# Nanobody mutations against a Halobacillus spore coat protein

Target, spore coat protein from Halobacillus: MSYHSNKGNCVRDILKKILDAQAEVAMADECDVSCERSIRDLVGPATGGNGDTTIPFILYCEDCKPFFASGVKKINDTFYCVETPIFKAIKFTDDKKNCIKLELLKPDNNSMTLNSRCSKRDVCDLVNGVTEFKSTGICMTFDLNCICGITCLDTTTPVPVTEADFAPMHVCEG

Starting nanobody, numbered sequentially along the chain: QVQLQESGGGLVQPGGSLRLSCAASGTDFGLIFMGWYRQAPGKERELVASIFLFDITTYAESVEGRFTISRDNVKNTLYLQMNSLKPEDTAMYYCRDFVTGSWGQGTQVTVSS

Predicted structure:
């Protein structure tokens, strides 16, 4: 006789009932933004895609929060810091595919409002209104065992950062 | 550089099943983004299925529900399980690594009554 509760099963069962009910009353719509959509856009139905090179994404780990990485790059004898939740996949770094090399992508938010630049670990404050993401050349090795989710962004073609992309520090009111 | 070799093609009757394999060799750190294409005579090569990071998959509308893409990262092998085959699925099937742009040589699938 089992005494343990199946607490997670209640939520899964409700979600299954919701999906079944939705399927009875509507045609399935694909998401306008998803990893599946970005994949189809990048590669296309034929051998030519939309001309882009990259699917940027956000990873969720540790309490299902967006993962933010910090990286430092030296440009013209000055060190600049990037903190970003936006990544590009480069390659797996081990035979078992548990570790991946990611490149940090910098949102082009230098000309945005102070709130966007003063945000502390808020994805929307960092990226809302941004028109491009730039390649930093900063890579990290990431352990995939802690991932609870991923969201993919629309495809893009990042250009490399320059020193101009690192605007002077703004004083945040606090 | 990745080299890709397809296998598993053949002649099958409508409603039948085949499983295609694509063995990858060369640089061995894993393939992040792979897919299957097909090309029927006189037609352009078209994407059939793709698989991305975390086994996120996409399918062409014409094969959804019938075909399943998968991979074994330990064996560096990509698979395409094809069920409920139709004559219009007759084509040369190619695997592709999107990261390197590499193609396999192809394997022929023929579905005829």
């Amino acid at each position: 006789m089992s005494y343990h509760s199946n607490k997670g099963n209640c939520v899964r069962d409700i979600l299954k009932k919701i999906l079944d009910a939705q399927a009875e009353v509507a045609m399935a719509d694909e998401c306008d933004v998803s990893c599946e959509r970005s994949i189809r856009d990048l590669v296309g139905p034929a051998t030519g895609g939309n001309g882009d090179t990259t699917i940027p994404f956000i990873l969720y780990c540790e309490d299902c929060k967006p993962f933010f990485a910090s990286g430092v790059k030296k440009i013209n004898d000055t060190f600049y810091c990037v903190e970003t939740p936006i990544f590009k996949a480069i390659k797996f770094t081990d035979d078992k595919k548990n570790c991946i090399k990611l490149e940090l992508l910098k949102p082009d938010n230098n000309s945005m409002t102070l709130n966007s630049r003063c945000s502390k670990r808020d994805v929307c404050d960092l990226v809302n209104g941004v028109t491009e993401f730039k390649s930093t050349g900063i890579c990290m090795t990431f352990d995939l065992n802690c991932i609870c989710g991923i969201t993919c962004l629309d495809t893009t073609t990042p250009v490399p950062v320059t020193e101009a992309d690192f605007a002077p520090m703004h004083v945040c009111e606090g | 550089q990745v080299q890709l070799q397809e296998s598993g093609g053949g002649l099958v009757q409508p409603g039948g099943s085949l499983r295609l394999s694509c063995a990858a060799s060369g640089t061995d750190f894993g393939l992040i983004f792979m897919g299957w294409y097909r090309q029927a005579p006189g037609k352009e090569r078209e994407l059939v299925a793709s698989i991305f990071l975390f086994d996120i998959t996409t399918y062409a509308e014409s094969v959804e529900g019938r075909f399943t893409i998968s991979r074994d990262n330990v064996k560096n092998t990509l698979y395409l399980q094809m069920n409920s085959l139709k004559p219009e699925d007759t084509a040369m099937y190619y695997c592709r690594d999107f990261v390197t742009g590499s193609w396999g040589q192809g394997t022929q699938v023929t579905v005829s009554s």

All structures and outcomes here are computed predictions, with no measured affinities behind them.

## Step 1: Phe33Trp

Phe33Trp, in CDR1, ranked worse than the starting design. Phe33 had rested against Ile39, Leu42 and Val43 of a target helix, and the mutant could not be placed with confidence. The larger indole may have crowded this hydrophobic patch.

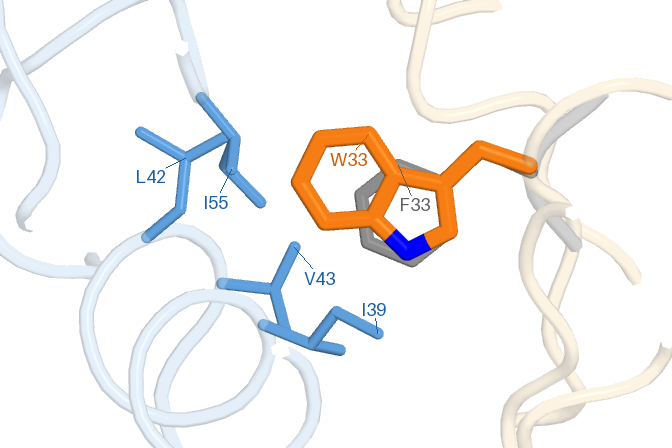
Phe33Trp beside target Ile39, Leu42, Val43 and Ile55, with the old side chain gray, the new one orange and target residues blue. Throughout, dashed lines are the polar contacts of just the one model drawn; a bond that most other predictions lack is treated as absent in the text.

## Step 2: Ile32Val

Ile32Val, in CDR1, ranked about the same and was not kept. Valine retained target Lys91 and Phe92 but lost Ala89, Ile90 and Ile100, while binder Phe33 gained target Ile55. Either the lost packing mattered little or the gain offset it.

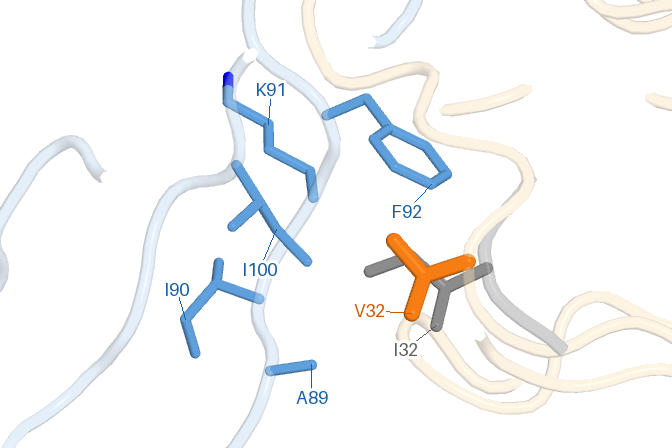
Ile32Val with target Ala89, Ile90, Lys91, Phe92 and Ile100.

## Step 3: Gly30Leu

With Gly30Leu in CDR1, the design ranked worse. The glycine had only grazed target Phe92, yet leucine left the binding mode uncertain. The loop may have needed glycine's backbone freedom or lacked room for a side chain.

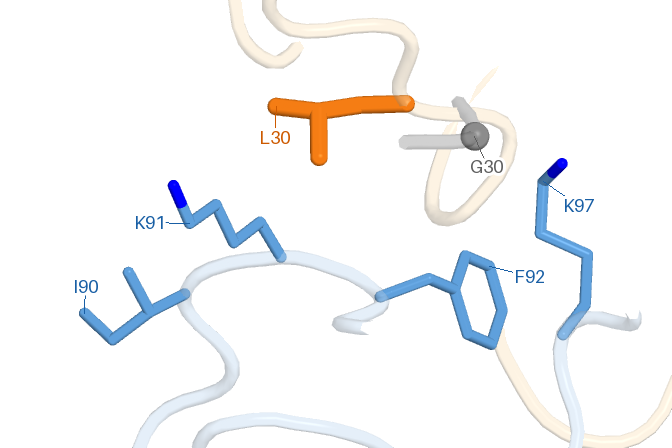
Gly30Leu near target Ile90, Lys91, Phe92 and Lys97.

## Step 4: Thr57Val

Thr57Val, in CDR2, left the ranking essentially unchanged, and the starting design remained the running best. Both residues merely brushed target Glu36, so exchanging a hydroxyl for a methyl probably had little to act on.

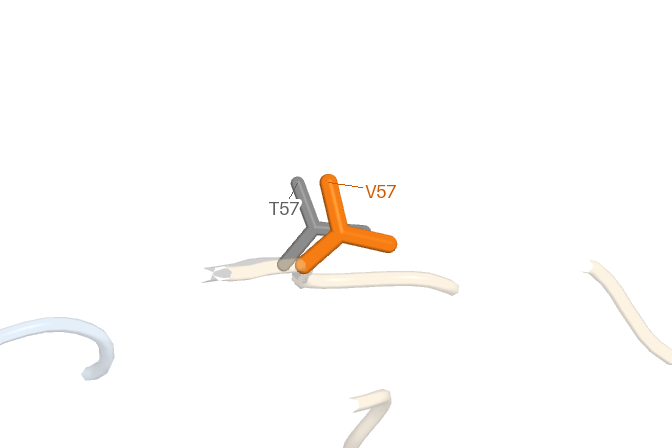
Thr57Val, with no target residue close enough to be drawn.

## Step 5: Leu53Phe and Thr58Ser

The CDR2 pair Leu53Phe and Thr58Ser ranked worse. Leu53 had contacted target Phe57, Phe92 and Ile100, while Thr58 lay against target Glu36, Ile39 and Arg40. No reliable complex emerged. Serine's missing methyl could have cost packing, but the two effects could not be separated.

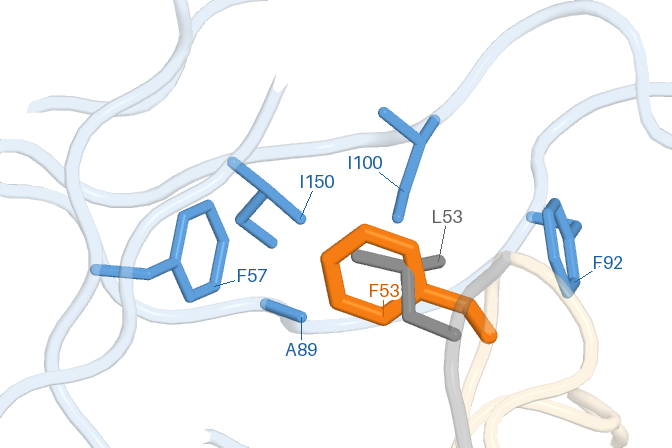
Leu53Phe with target Phe57, Ala89, Phe92, Ile100 and Ile150.

## Step 6: Ile32Leu and Phe54Tyr

Combining Ile32Leu with Phe54Tyr gave a design that ranked worse and had no dependable pose. Ile32 had lain along the target strand from Ala89 to Phe92, and Phe54, in CDR2, among target Leu59, Leu144, Ile147 and Ile150. Altered branching at the strand or a hydroxyl in that nonpolar cluster might have been responsible.

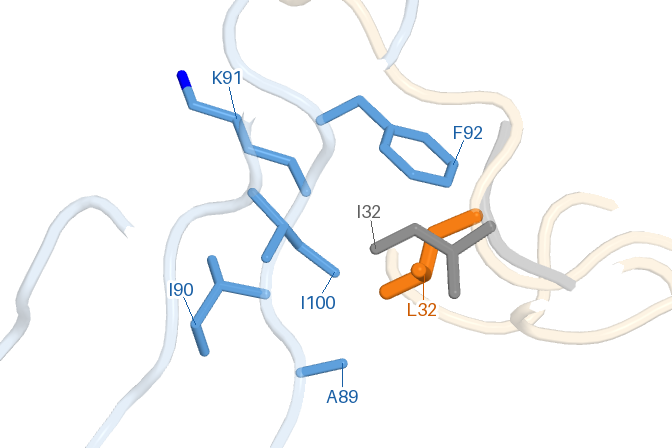
Ile32Leu with target Ala89, Ile90, Lys91, Phe92 and Ile100.

## Step 7: Phe52Met

Phe52Met, in CDR2, ranked worse. The ring had pressed on target Ile39, and with methionine the placement became doubtful. A flexible chain was apparently a poor substitute for a flat, rigid surface, although both were hydrophobic.

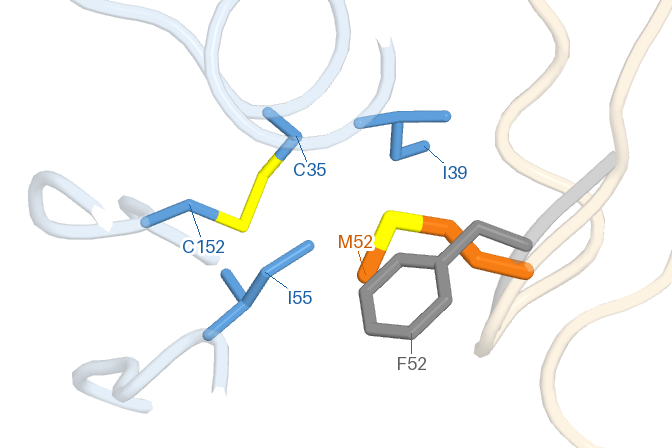
Phe52Met with target Cys35, Ile39, Ile55 and Cys152.

## Step 8: Phe29Tyr and Phe33Tyr

Together, the CDR1 mutations Phe29Tyr and Phe33Tyr ranked worse, and no convincing pose was found. Phe29 had scarcely reached target Phe92, whereas Phe33 sat on the target helix. Tyr33 may have been too long or polar there, though Tyr29 could also have disturbed the loop.

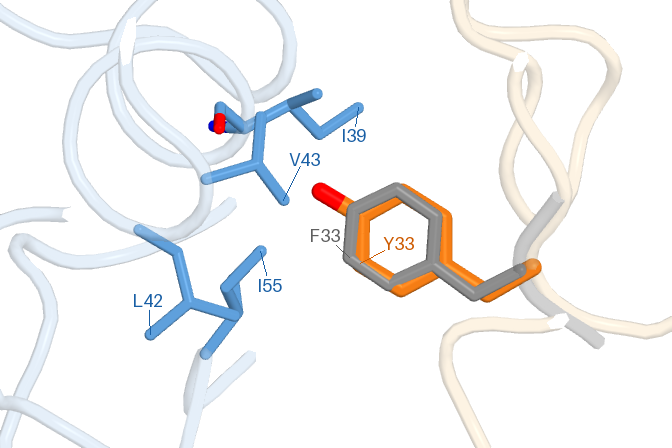
Phe33Tyr laid onto the earlier design's pose, with target Ile39, Leu42, Val43 and Ile55.

## Step 9: Phe54Ile and Tyr59Glu

Phe54Ile with Tyr59Glu, both in CDR2, ranked better and became the running best. Ile54 kept only target Leu144 from the former cluster, and neither tyrosine nor glutamate at binder position 59 made steady contact. Binder Arg71 gained target Phe92, but binder Leu53 lost Phe92 and Ile100, and binder Asn76 lost its hydrogen bond to target Lys97. These contacts did not explain the improvement, and neither mutation could be credited alone.

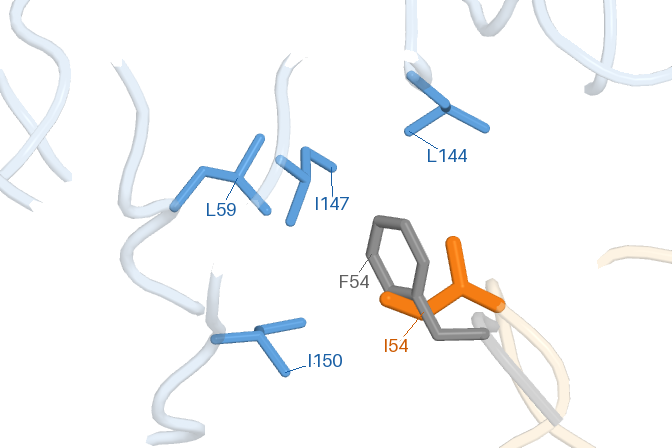
Phe54Ile with target Leu59, Leu144, Ile147 and Ile150.

## Step 10: Phe52Val

Phe52Val ranked far worse than the new running best. Phe52 now spanned target Ile39 and Ile55, and the valine variant had no well-defined pose. The short side chain probably could not cover the same surface.

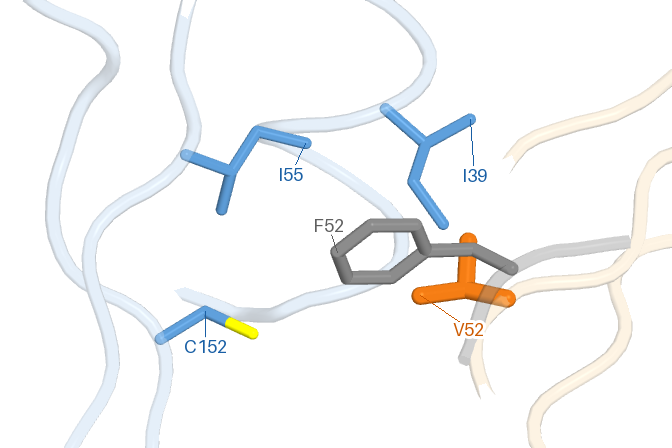
Phe52Val with target Ile39, Ile55 and Cys152.

## Step 11: Gly30Leu

Tried on the updated design, Gly30Leu ranked far worse. Glycine had only skimmed target Lys91 and Phe92, but replacing it again made the complex uncertain. The repeat suggested a constraint on loop shape or space.

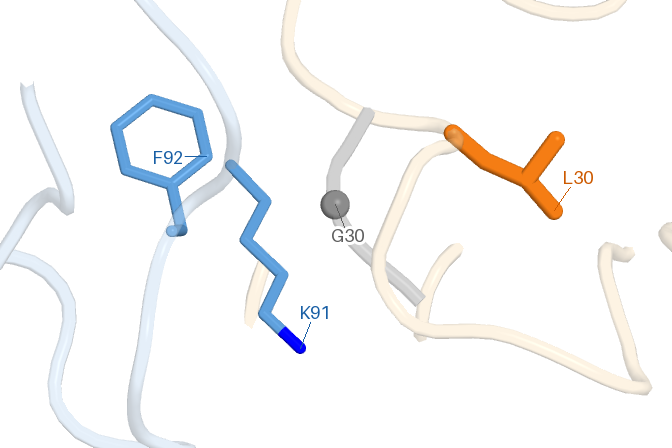
Gly30Leu laid onto the earlier design's pose, near target Lys91 and Phe92.

## Step 12: Phe33Leu and Leu53Trp

The design with Phe33Leu and Leu53Trp ranked better and took over as the running best. Leu53 had been touching only target Phe57, while Trp53 also reached Leu59, Ala89, Phe92, Ile100, Leu144 and Ile147. Leu33 held target Ile39 and Val43 but released Leu42.

Nearby, binder Ile54 gained target Ile150, binder Ile32 lost target Phe92 and Ile100, and framework Tyr37 lost target Thr47. The indole plausibly filled an underused hydrophobic pocket, although its contribution was not isolated from that of Leu33.

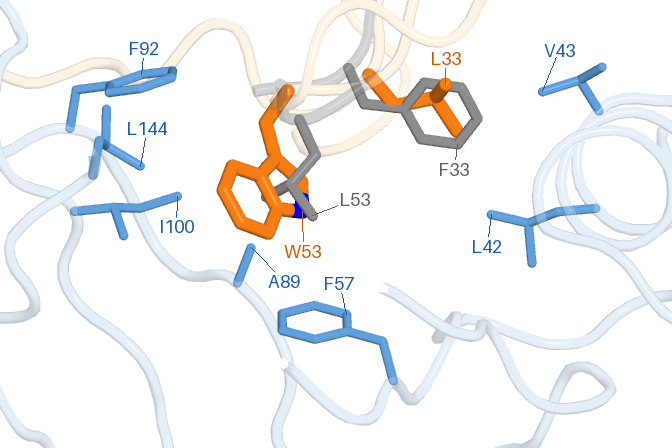
Leu53Trp and Phe33Leu with target Leu42, Val43, Phe57, Ala89, Phe92, Ile100 and Leu144.

## Step 13: Ser50Gly and Phe52Asn

Ser50Gly and Phe52Asn, in CDR2, ranked worse. Gly50 gave up serine's faint contact with target Ile39, and Asn52 retained Ile39 but lost Ile55. Binder Trp53 lost target Leu59, and binder Arg71 and Asn73 left target Phe92. New contacts, including a hydrogen bond from the Asn73 backbone to target Lys97, evidently did not compensate. A small polar amide likely suited the isoleucines poorly, though Gly50 may have contributed.

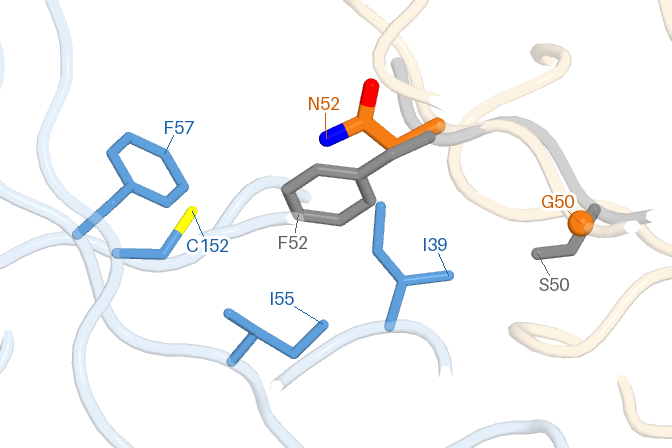
Phe52Asn and Ser50Gly with target Ile39, Ile55, Phe57 and Cys152.

## Step 14: Gly30Arg and Thr58Ser

Pairing Gly30Arg with Thr58Ser ranked far worse and yielded no trustworthy pose. Arginine put bulk and positive charge where glycine had grazed target Lys91 and Phe92, while serine shrank the side chain facing target Glu36, Ile39 and Arg40. Both positions had featured in earlier losses, so either could have been the cause.

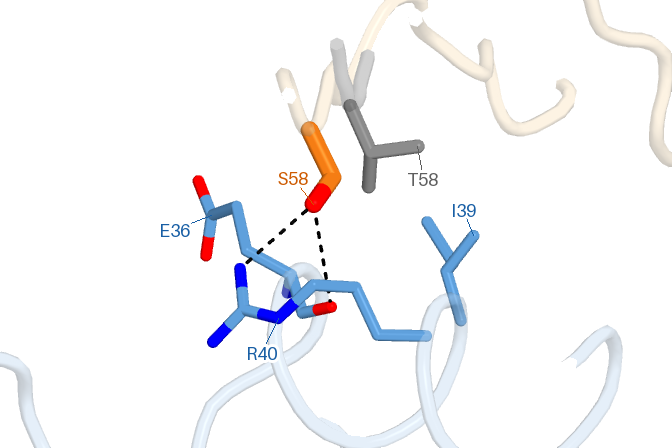
Thr58Ser with target Glu36, Ile39 and Arg40.

## Step 15: Thr58Val

Thr58Val ranked better and was carried forward as the running best. Valine touched the same target residues as threonine: Glu36, Ile39 and Arg40. A methyl in place of the hydroxyl probably suited Ile39 and the aliphatic stems of its charged neighbors. Farther away, framework Tyr37 and Arg45 gained packing against target Thr47, and CDR3 Arg96 formed a hydrogen bond to that residue's backbone, suggesting that the nanobody had settled differently.

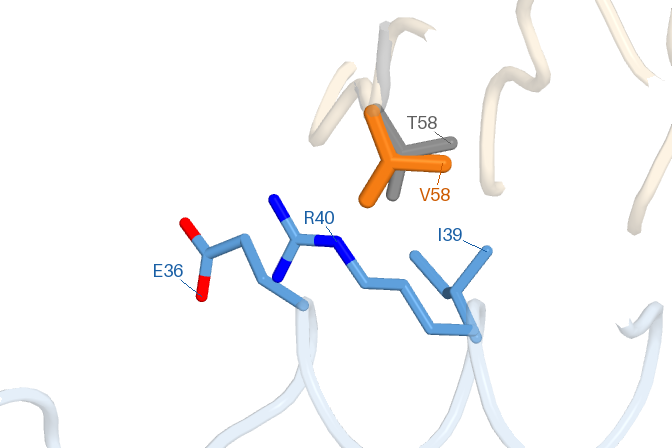
Thr58Val with target Glu36, Ile39 and Arg40.

## Step 16: Trp53Leu and Phe98Leu

With Trp53Leu and the CDR3 mutation Phe98Leu, the design ranked far worse. Leu53 kept only target Phe57 of the pocket, whereas Leu98 still met target Val43. Binder Leu33 lost target Ile39, and binder Tyr37 and Arg45 lost target Thr47, although binder Ile32 and Ile54 regained target Phe92 and Leu144, respectively. The emptied pocket was the likeliest cause, but a cost from Leu98 could not be excluded.

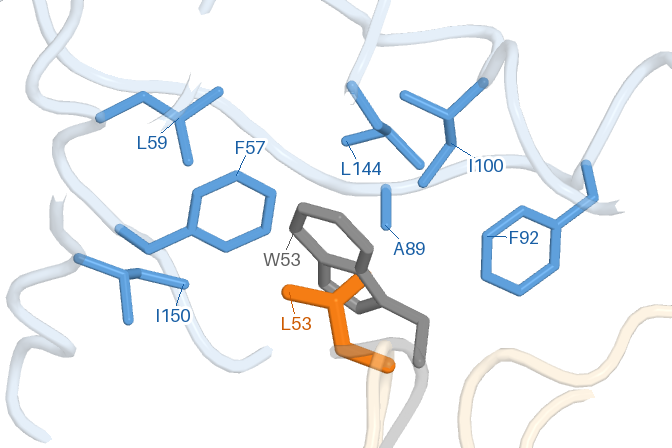
Trp53Leu with target Phe57, Leu59, Ala89, Phe92, Ile100, Leu144 and Ile150.

## Step 17: Phe29Ser and Phe52Ile

Phe29Ser with Phe52Ile ranked far worse, leaving the running best unchanged. Phe29 had been marginally in contact with target Lys91, and Phe52 had covered target Ile39 and Ile55. The variant could not be positioned reliably. This fitted a preference for the ring at position 52, though Ser29 may also have unsettled CDR1.

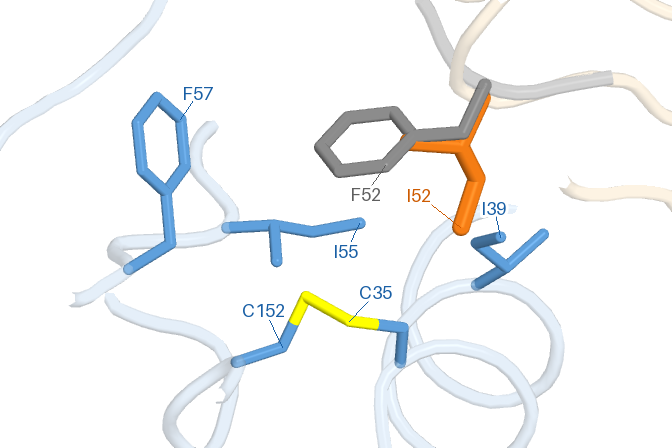
Phe52Ile laid onto the earlier design's pose, with target Cys35, Ile39, Ile55, Phe57 and Cys152.

## The resulting design

The best design overall came from step 15 and carried Phe33Leu, Leu53Trp, Phe54Ile, Thr58Val and Tyr59Glu. It ranked far better than the start, with a confidently predicted interface.

Its sequence: QVQLQESGGGLVQPGGSLRLSCAASGTDFGLILMGWYRQAPGKERELVASIFWIDITVEAESVEGRFTISRDNVKNTLYLQMNSLKPEDTAMYYCRDFVTGSWGQGTQVTVSS

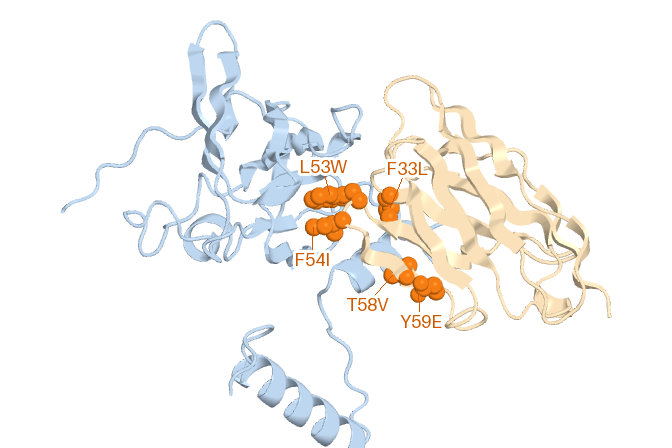
The whole final complex, with the target pale blue, the binder pale orange and side chains that differ from the start as orange spheres.

## What this target wants from a binder

The predictions favored a largely hydrophobic interface centered on CDR2. Tryptophan at binder position 53 best filled the pocket lined by target Phe57, Leu59, Ala89, Phe92, Ile100, Leu144 and Ile147, with binder Ile54 alongside on Ile147 and Ile150. The evidence for both came from paired mutations.

Against the target helix around Ile39 and Val43, the predictions favored phenylalanine at binder position 52, valine at 58 and a nonpolar residue no larger than phenylalanine at 33. Binder Ile56 and Phe98 completed that face. Binder Ile32 lay on the target's Ala89 to Lys91 strand, where valine was tolerated. Binder Tyr37, Arg45, Leu47, Arg96 and Trp103 held the target's Val43 to Thr47 stretch through packing and hydrogen bonds to its backbone, but were never varied.

The predictions argued against replacing binder Gly30 with a bulky residue, removing the ring at 52 or placing tryptophan at 33. More tentatively, because they appeared only in pairs, they disfavored tyrosine at 33 or 54, serine at 58, changes to Phe29 and a return to leucine at 53.